# Side-chain preferences of a minibinder for a Roseiflexus methyltransferase

An arginine on a loop, next in sequence to a tyrosine, marks a binding site rich in arginines on methylated-DNA--[protein]-cysteine S-methyltransferase from Roseiflexus. This enzyme is the target of a 70-residue minibinder, which meets it mainly through its third and fourth helices.

Target sequence: MERKRIIRYSVSPSAFGYLLIAATERGICTVALGDNPAALINDLARRFGDTILDQAGGLPGGWMNILLGYLNGERKNLDLPLDVAATPFQQEVWNALRAIPYGTTQTYQQVAQRIGRPDATRAVAQACANNPVALIVPCHRVVRTDGTSGGYRWGIERKRALIAHEAAHIELCAS

Starting binder sequence: MTKEEIVEELYYLAEEDDEEFMKVFKKYFPELFEAIKEEVKSYYEGDENDEEFKEPLVMELKNVFYARYR

Co-folded model of the target and the binder:
């Protein structure tokens, strides 16, 4: 019988609700935002099934502080290791999302074009919706061509707040 | 079928046949299937009866499958 996998996690309040970060020994496997910390933990347990969820051990590398600093506008880049299971198509989309600069947005059509699949706009939107790692894979930066936000796994209002927050902080360049 | 055999079948189907992947997943993990379906419904912009709903559903089923069994 193989030993159970350990998922280390932490939950903290933030400007955008409770932030949950979970990681394996290889990297971050979940980043989620929500209003109910127990619900976030229950969702994590459902996703990983028969695993040990370890809050007491904490997260390595100060990752919670890095993501909280990001949400406060103190940091604009998240180059953190991920351990996320993905289909090849999801990996293509999520890699393209990580290239979208802080404080900017792209449309689902632009992302589809960038990955060489201009006919796959709706599939790109679904891959964005299925993203398990908020912020690090910045699906909040992808919007519809008509200017409406589109959906967001962690709530449309939170997506709008994140977009507005980033836009405000890119304009804080020293003069 | 043993759990190991089911997992092997799902690995094969995940690459080959989305419809059969969903059928086998639902057959052997019915409660998990319904929980994932309800989660996808919560962020899907549309009606779960839309043919298009199958795309985000099968993607999330695969994500959870890979998260649990890789």
């Amino acid at each position: 019988m193989e030993r159970k996998r350990i998922i280390r996690y932490s939950v903290s309040p933030s400007a955008f609700g409770y932030l949950l970060i979970a990681a394996t020994e290889r990297g971050i496997c979940t980043v989620a935002l929500g209003d109910n910390p127990a619900a976030l933990i229950n969702d994590l347990a459902r996703r990983f099934g028969d695993t040990i969820l370890d809050q007491a051990g904490g997260l390595p590398g100060g990752w919670m502080n890095i993501l909280l600093g990001y949400l406060n506008g103190e940091r604009k880049n998240l180059d953190l290791p991920l351990d996320v299971a993905a289909t090849p198509f999801q990996q293509e989309v999520w890699n393209a999302l990580r290239a979208i600069p802080y404080g900017t947005t792209q449309t689902y059509q632009q992302v589809a074009q960038r990955i060489g699949r201009p006919d796959a706009t709706r599939a790109v939107a679904q891959a964005c919706a299925n993203n398990p790692v908020a912020l690090i894979v910045p699906c909040h930066r992808v919007v519809r061509t008509d200017g409406t936000s589109g959906g967001y796994r962690w709530g449309i209002e939170r997506k709008r707040a994140l977009i507005a927050h980033e836009a405000a902080h890119i304009e804080l360049c020293a003069s | 079928m043993t759990k190991e055999e089911i997992v092997e079948e799902l690995y094969y189907l995940a690459e080959e046949d989305d419809e059969e992947f969903m059928k086998v997943f639902k057959k052997y993990f019915p409660e998990l299937f319904e929980a994932i379906k309800e989660e996808v419904k919560s962020y899907y912009e549309g009606d779960e009866n839309d043919e298009e709903f199958k795309e985000p559903l099968v993607m999330e089923l695969k994500n959870v499958f890979y998260a649990r069994y890789r």

All structures and changes in binding described here come from computation, and none has been checked by measurement. Each design is made from, and compared with, the working design, meaning the best one so far.

1. In the predictions, I36T appears to compromise binding severely. Binder Ile36, in helix 3, has no steady contact with the target, and with threonine there the binder cannot be placed reliably. The contacts do not explain the loss, and the starting sequence remains the working design.

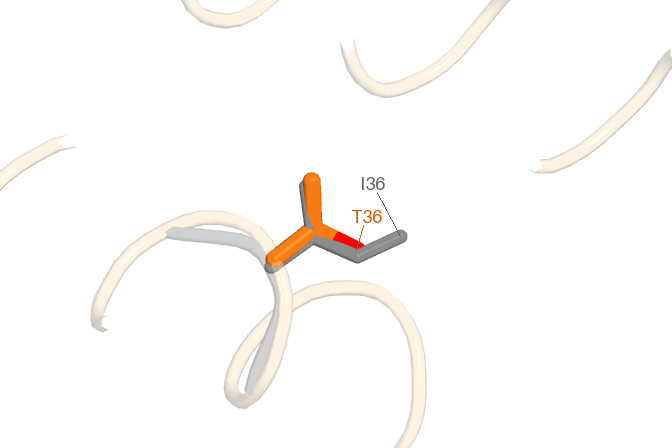
I36T laid onto the earlier pose, with the old side chain gray and the new one orange; target residues, blue elsewhere, are too distant to be drawn. Each close-up shows one of several predicted models, with close polar atoms joined by dashes; only those that persist from model to model count as bonds in the text.

2. If the binder carries E39F, it is expected to bind much less strongly. Binder Glu39, in helix 3, forms salt bridges with target Arg46 and Arg153. Phenylalanine has no charge to pair with them, and no dependable complex emerges. In this sequence, at least, nothing seems to make up for the bridges, and the substitution is dropped.

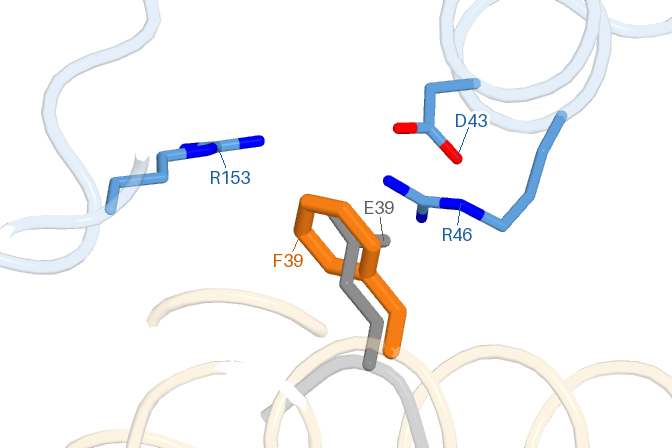
E39F with target Asp43, Arg46 and Arg153.

3. For E39Q, M59N and E60Q together, the predicted verdict is far worse. Binder Glu60, in helix 4, pairs with target Arg47 and Arg153 and hydrogen-bonds to target Asn130, while binder Met59 rests against target Gln126 and Ala127. The design has no well-defined binding mode and is discarded. Neutralizing two acids that face arginines is a plausible cause, but cannot be separated from the loss of the methionine.

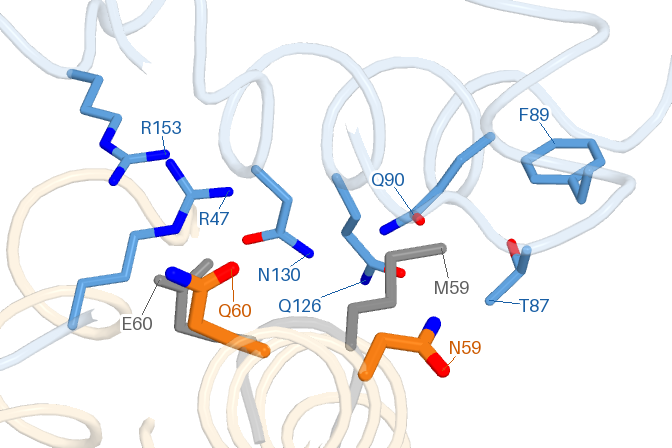
M59N and E60Q with target residues including Arg47, Gln126, Asn130 and Arg153.

4. With E45Y, M59L and R70V, modelled binding gets much worse. Binder Glu45, in the loop between helices 3 and 4, forms a salt bridge with target Arg144 and lies over target Gly150 and Gly151, hydrogen-bonding to the latter's backbone. The binder's terminal Arg70 only grazes target Arg5 and Ala85. The substitutions remove both charges and put a branched side chain at position 59. With no reliable complex, their effects cannot be told apart, and none is kept.

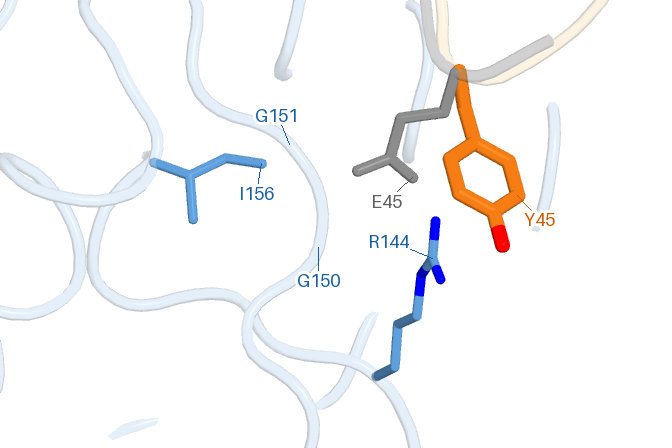
E45Y laid onto the earlier pose, with target Arg144, Gly150, Gly151 and Ile156.

5. By computation, E55D, V64Q and R68E appear to weaken binding greatly. All lie in helix 4, where binder Glu55 and Val64 make only marginal contact, but binder Arg68 hydrogen-bonds to the backbone of target Arg46 and lies against target Phe48 and Gly49. Glutamate cannot donate hydrogen bonds as arginine does, which may help explain why this design finds no convincing placement. The working design is unchanged.

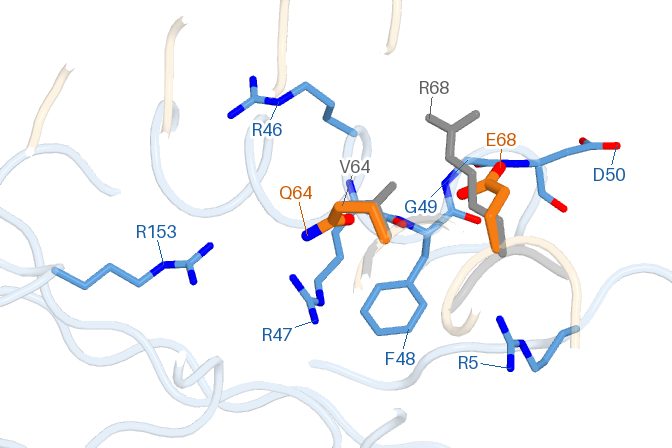
R68E and V64Q laid onto the earlier pose, with target residues including Arg46, Arg47, Phe48 and Gly49.

6. If the binder takes E39F, P56I and A67N, it is predicted to bind more strongly. Binder Phe39 exchanges the salt bridges for packing against target Asp43 and Arg153. In helix 4, binder Ile56 keeps the proline's contact with target Gln126, reaches target Ala129 and makes a backbone hydrogen bond to target Asn130. Binder Asn67, like the alanine before it, touches target Phe48 and bonds through its backbone to target Arg5. Elsewhere, binder Tyr43 stops packing against target Ala129 and bonds to its backbone instead of to target Asn130, and binder Glu45 loses its bond to target Gly151. Since E39F alone is unfavorable, one or both companions presumably accommodate or outweigh it. All three enter the working design.

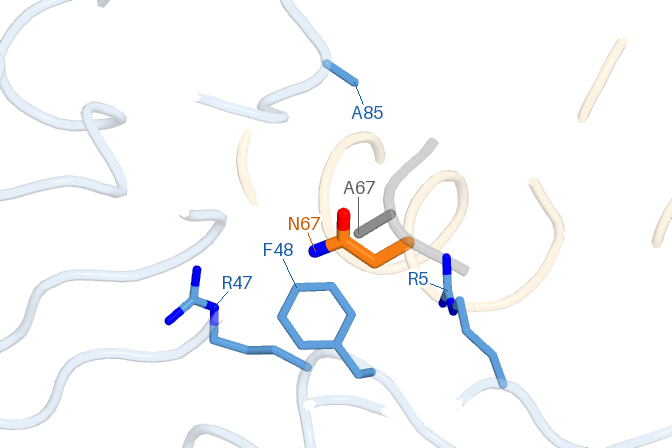
A67N with target Arg5, Arg47, Phe48 and Ala85.

7. For Y43D, the computed result is far worse. Besides bonding to the backbone of target Ala129, binder Tyr43 in helix 3 sits against target Tyr152 and Arg153. Aspartate yields no trustworthy complex and is rejected, suggesting that a short acid cannot stand in for the ring even beside an arginine.

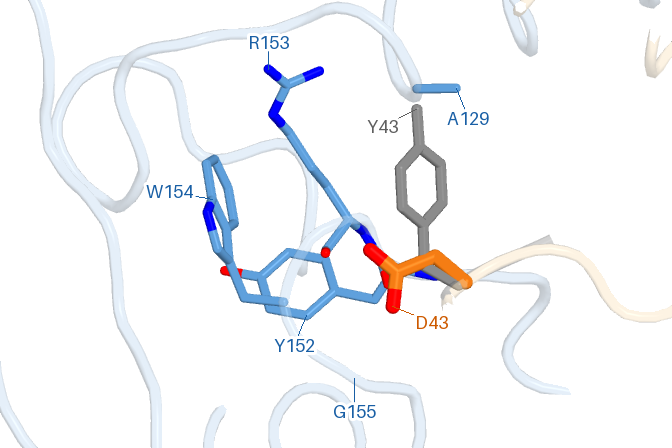
Y43D laid onto the earlier pose, with target residues including Ala129, Tyr152 and Arg153.

8. When it comes to N67W, predicted binding falls sharply. Binder Trp67 retains the contacts with target Arg5 and Phe48 and extends to target Thr24, Cys29, Asp83 and Ala85, and binder Glu60 gains a salt bridge with target Arg47. However, binder Met59, Val64 and Arg68 lose their packing against target Asn130, Arg47 and Phe48, respectively. The bulky indole may win local contact at the cost of seating the rest of helix 4. Asparagine stays.

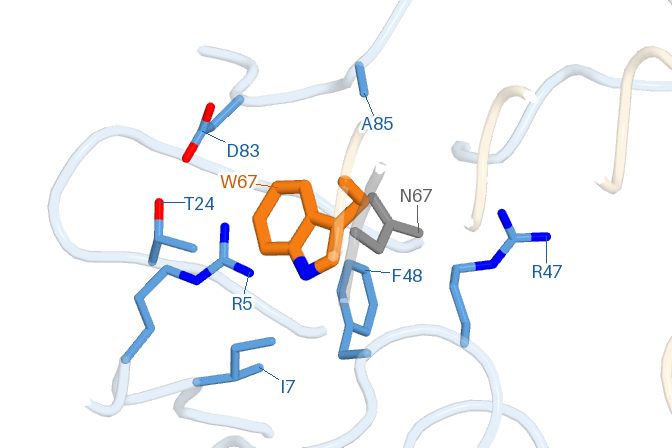
N67W with target residues including Arg5, Thr24, Phe48, Asp83 and Ala85.

9. In the models, R70Y appears to impair binding heavily. In the working design, binder Arg70 lies near the like charges of target Arg5 and Arg26 but forms a salt bridge with target Asp83. Tyrosine removes both repulsion and attraction, and leaves the binder's position uncertain. The bridge may be the more important of the two, and arginine is retained.

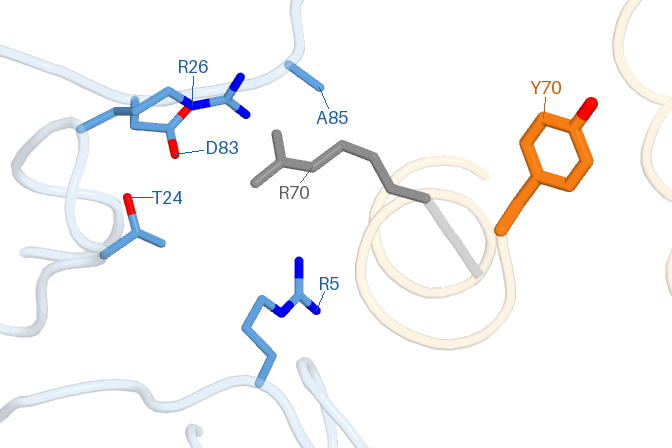
R70Y laid onto the earlier pose, with target residues including Arg5, Arg26 and Asp83.

10. If E60W is introduced, the binder is expected to hold the target far less strongly. Binder Glu60 hydrogen-bonds to target Asn130 and pairs with target Arg153. A large, neutral ring probably suits this polar spot poorly. No credible complex results, and glutamate remains.

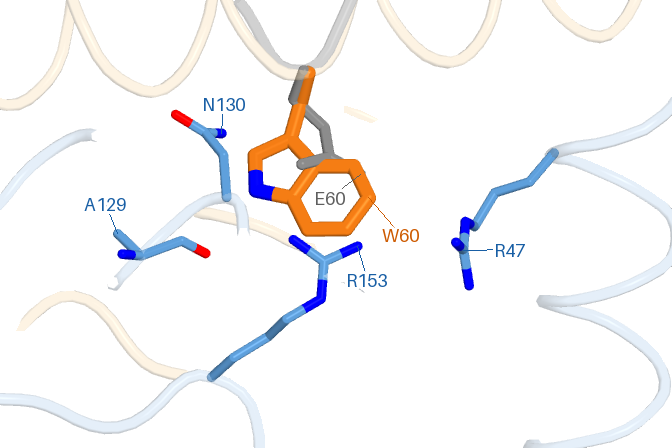
E60W laid onto the earlier pose, with target Arg47, Ala129, Asn130 and Arg153.

11. For Y43F, the prediction is better binding. Removing the hydroxyl ends the hydrogen bond to the backbone of target Ala129, while binder Phe43 still lies against target Tyr152 and Arg153. Taken with Y43D, this suggests that the ring is what counts, and that the hydroxyl's bond may not repay the cost of shedding water. Y43F joins the working design.

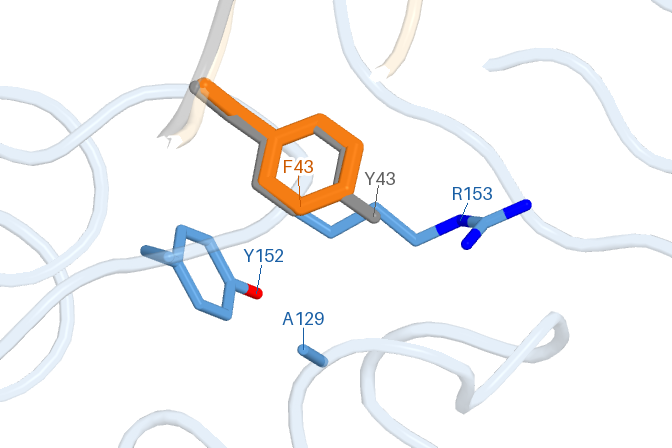
Y43F with target Ala129, Tyr152 and Arg153.

12. With E52L, E55S and V64Q, computed binding gets far worse. Binder Glu52 now only brushes target Arg122 and Ala125, whereas binder Glu55 holds the salt bridge to that arginine and bonds through its backbone to target Gln126. Binder Val64 rests on target Arg47. The design cannot be positioned with confidence and is set aside. The lost bridge may matter, but so may V64Q, which also appears in design 5.

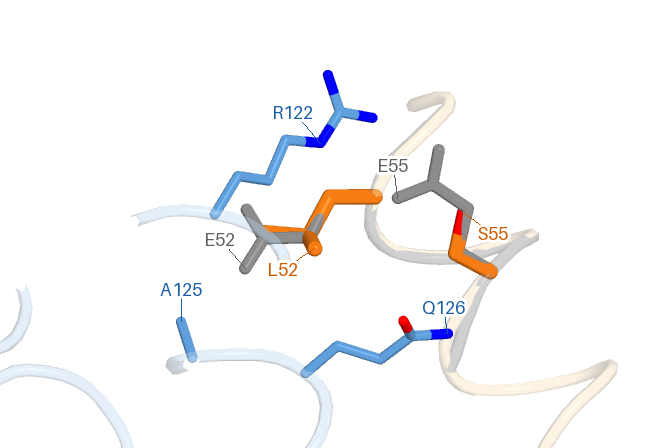
E55S and E52L laid onto the earlier pose, with target Arg122, Ala125 and Gln126.

13. According to the predictions, E45Y alone appears to compromise binding. Binder Tyr45 touches target Gly151 and Ile156 as the glutamate does, but lacks the salt bridge to target Arg144. Because the packing partners are the same, the missing charge is the likely cause. Glutamate is kept.

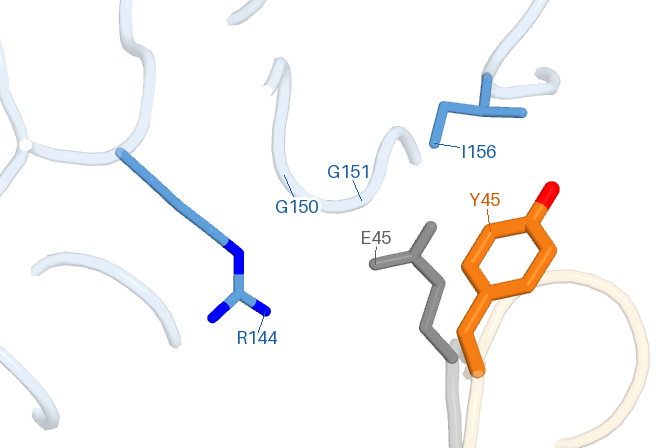
E45Y with target Arg144, Gly150, Gly151 and Ile156.

14. If the binder receives F39R, E45K and N63T, it is predicted to bind much more weakly. Positive charges replace binder Phe39, which lies against target Arg153, and binder Glu45, which pairs with target Arg144. Binder Asn63, in helix 4, scarcely reaches target Asn130. Repulsion is a reasonable inference, although no dependable structure shows it and no substitution is isolated. The working design stands.

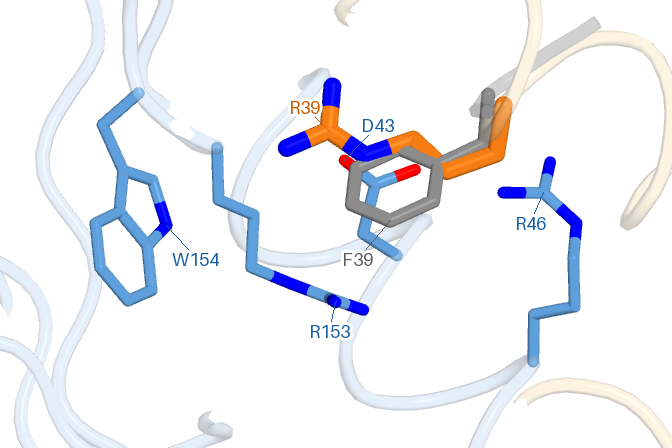
F39R with target Asp43, Arg46, Arg153 and Trp154.

15. For I36T on the present working design, the computed verdict is better. Binder Ile36 now lightly touches target Arg46, and threonine turns that contact into a hydrogen bond, although binder Leu32 loses its packing against the same arginine. The contrast with design 1 suggests that the intervening substitutions place helix 3 where the hydroxyl can find a partner. I36T is carried forward.

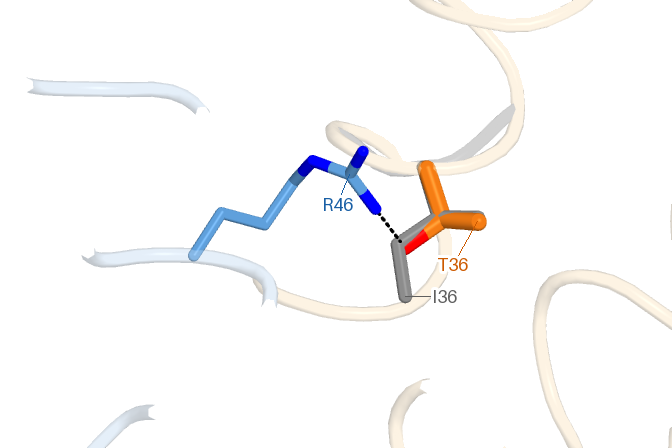
I36T with target Arg46.

16. When it comes to F43L, E55W and N67D, modelled binding drops steeply. The binder loses the aromatic ring facing target Tyr152 and Arg153 and the acid paired with target Arg122, and gains a charge where its Asn67 meets target Phe48. Any of these could contribute, as no clear binding mode is found, and none is adopted.

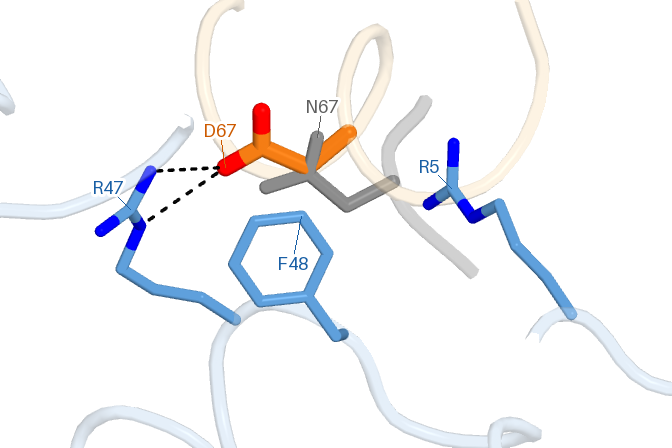
N67D with target Arg5, Arg47 and Phe48.

Design 15 is the best overall. It carries I36T, E39F, Y43F, P56I and A67N, has a confidently modelled interface, and is predicted to bind far better than the starting design.

Final binder sequence: MTKEEIVEELYYLAEEDDEEFMKVFKKYFPELFEATKEFVKSFYEGDENDEEFKEILVMELKNVFYNRYR

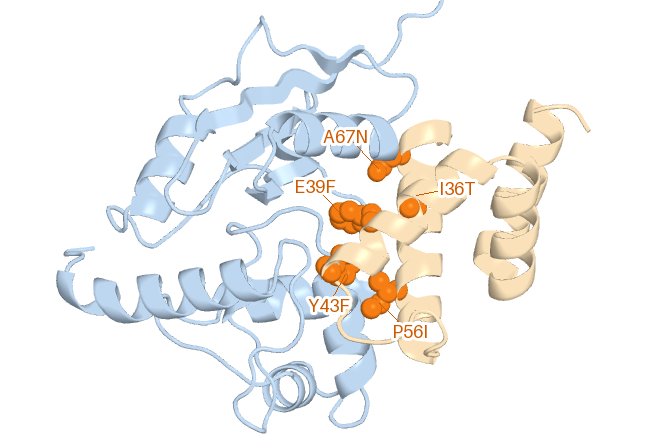
The final complex, with the target pale blue, the binder pale orange and the side chains that differ from the start as orange spheres.

Against this target, the predictions favor a binder that meets arginines with both rings and acids. On helix 3, phenylalanines at 39 and 43 lie against target Arg153, and threonine at 36 hydrogen-bonds to target Arg46. The choices at 36 and 39 depend on context, since each is unfavorable alone in the starting sequence. Glutamates at binder positions 45 and 60 pair with target Arg144 and Arg153. Another at 55 pairs with target Arg122, though its value is not tested in isolation.

Along helix 4, the favored design packs with Ile56, Met59 and Val64, and sets a modest side chain at 67 and arginine at 68 against target Phe48, with a further arginine retained at the terminal position 70. The predictions argue against removing the paired acids, replacing the ring at 43 with a short acid, putting tryptophan at 60 or 67 or tyrosine at 70, and probably against positive charge at 39 and 45.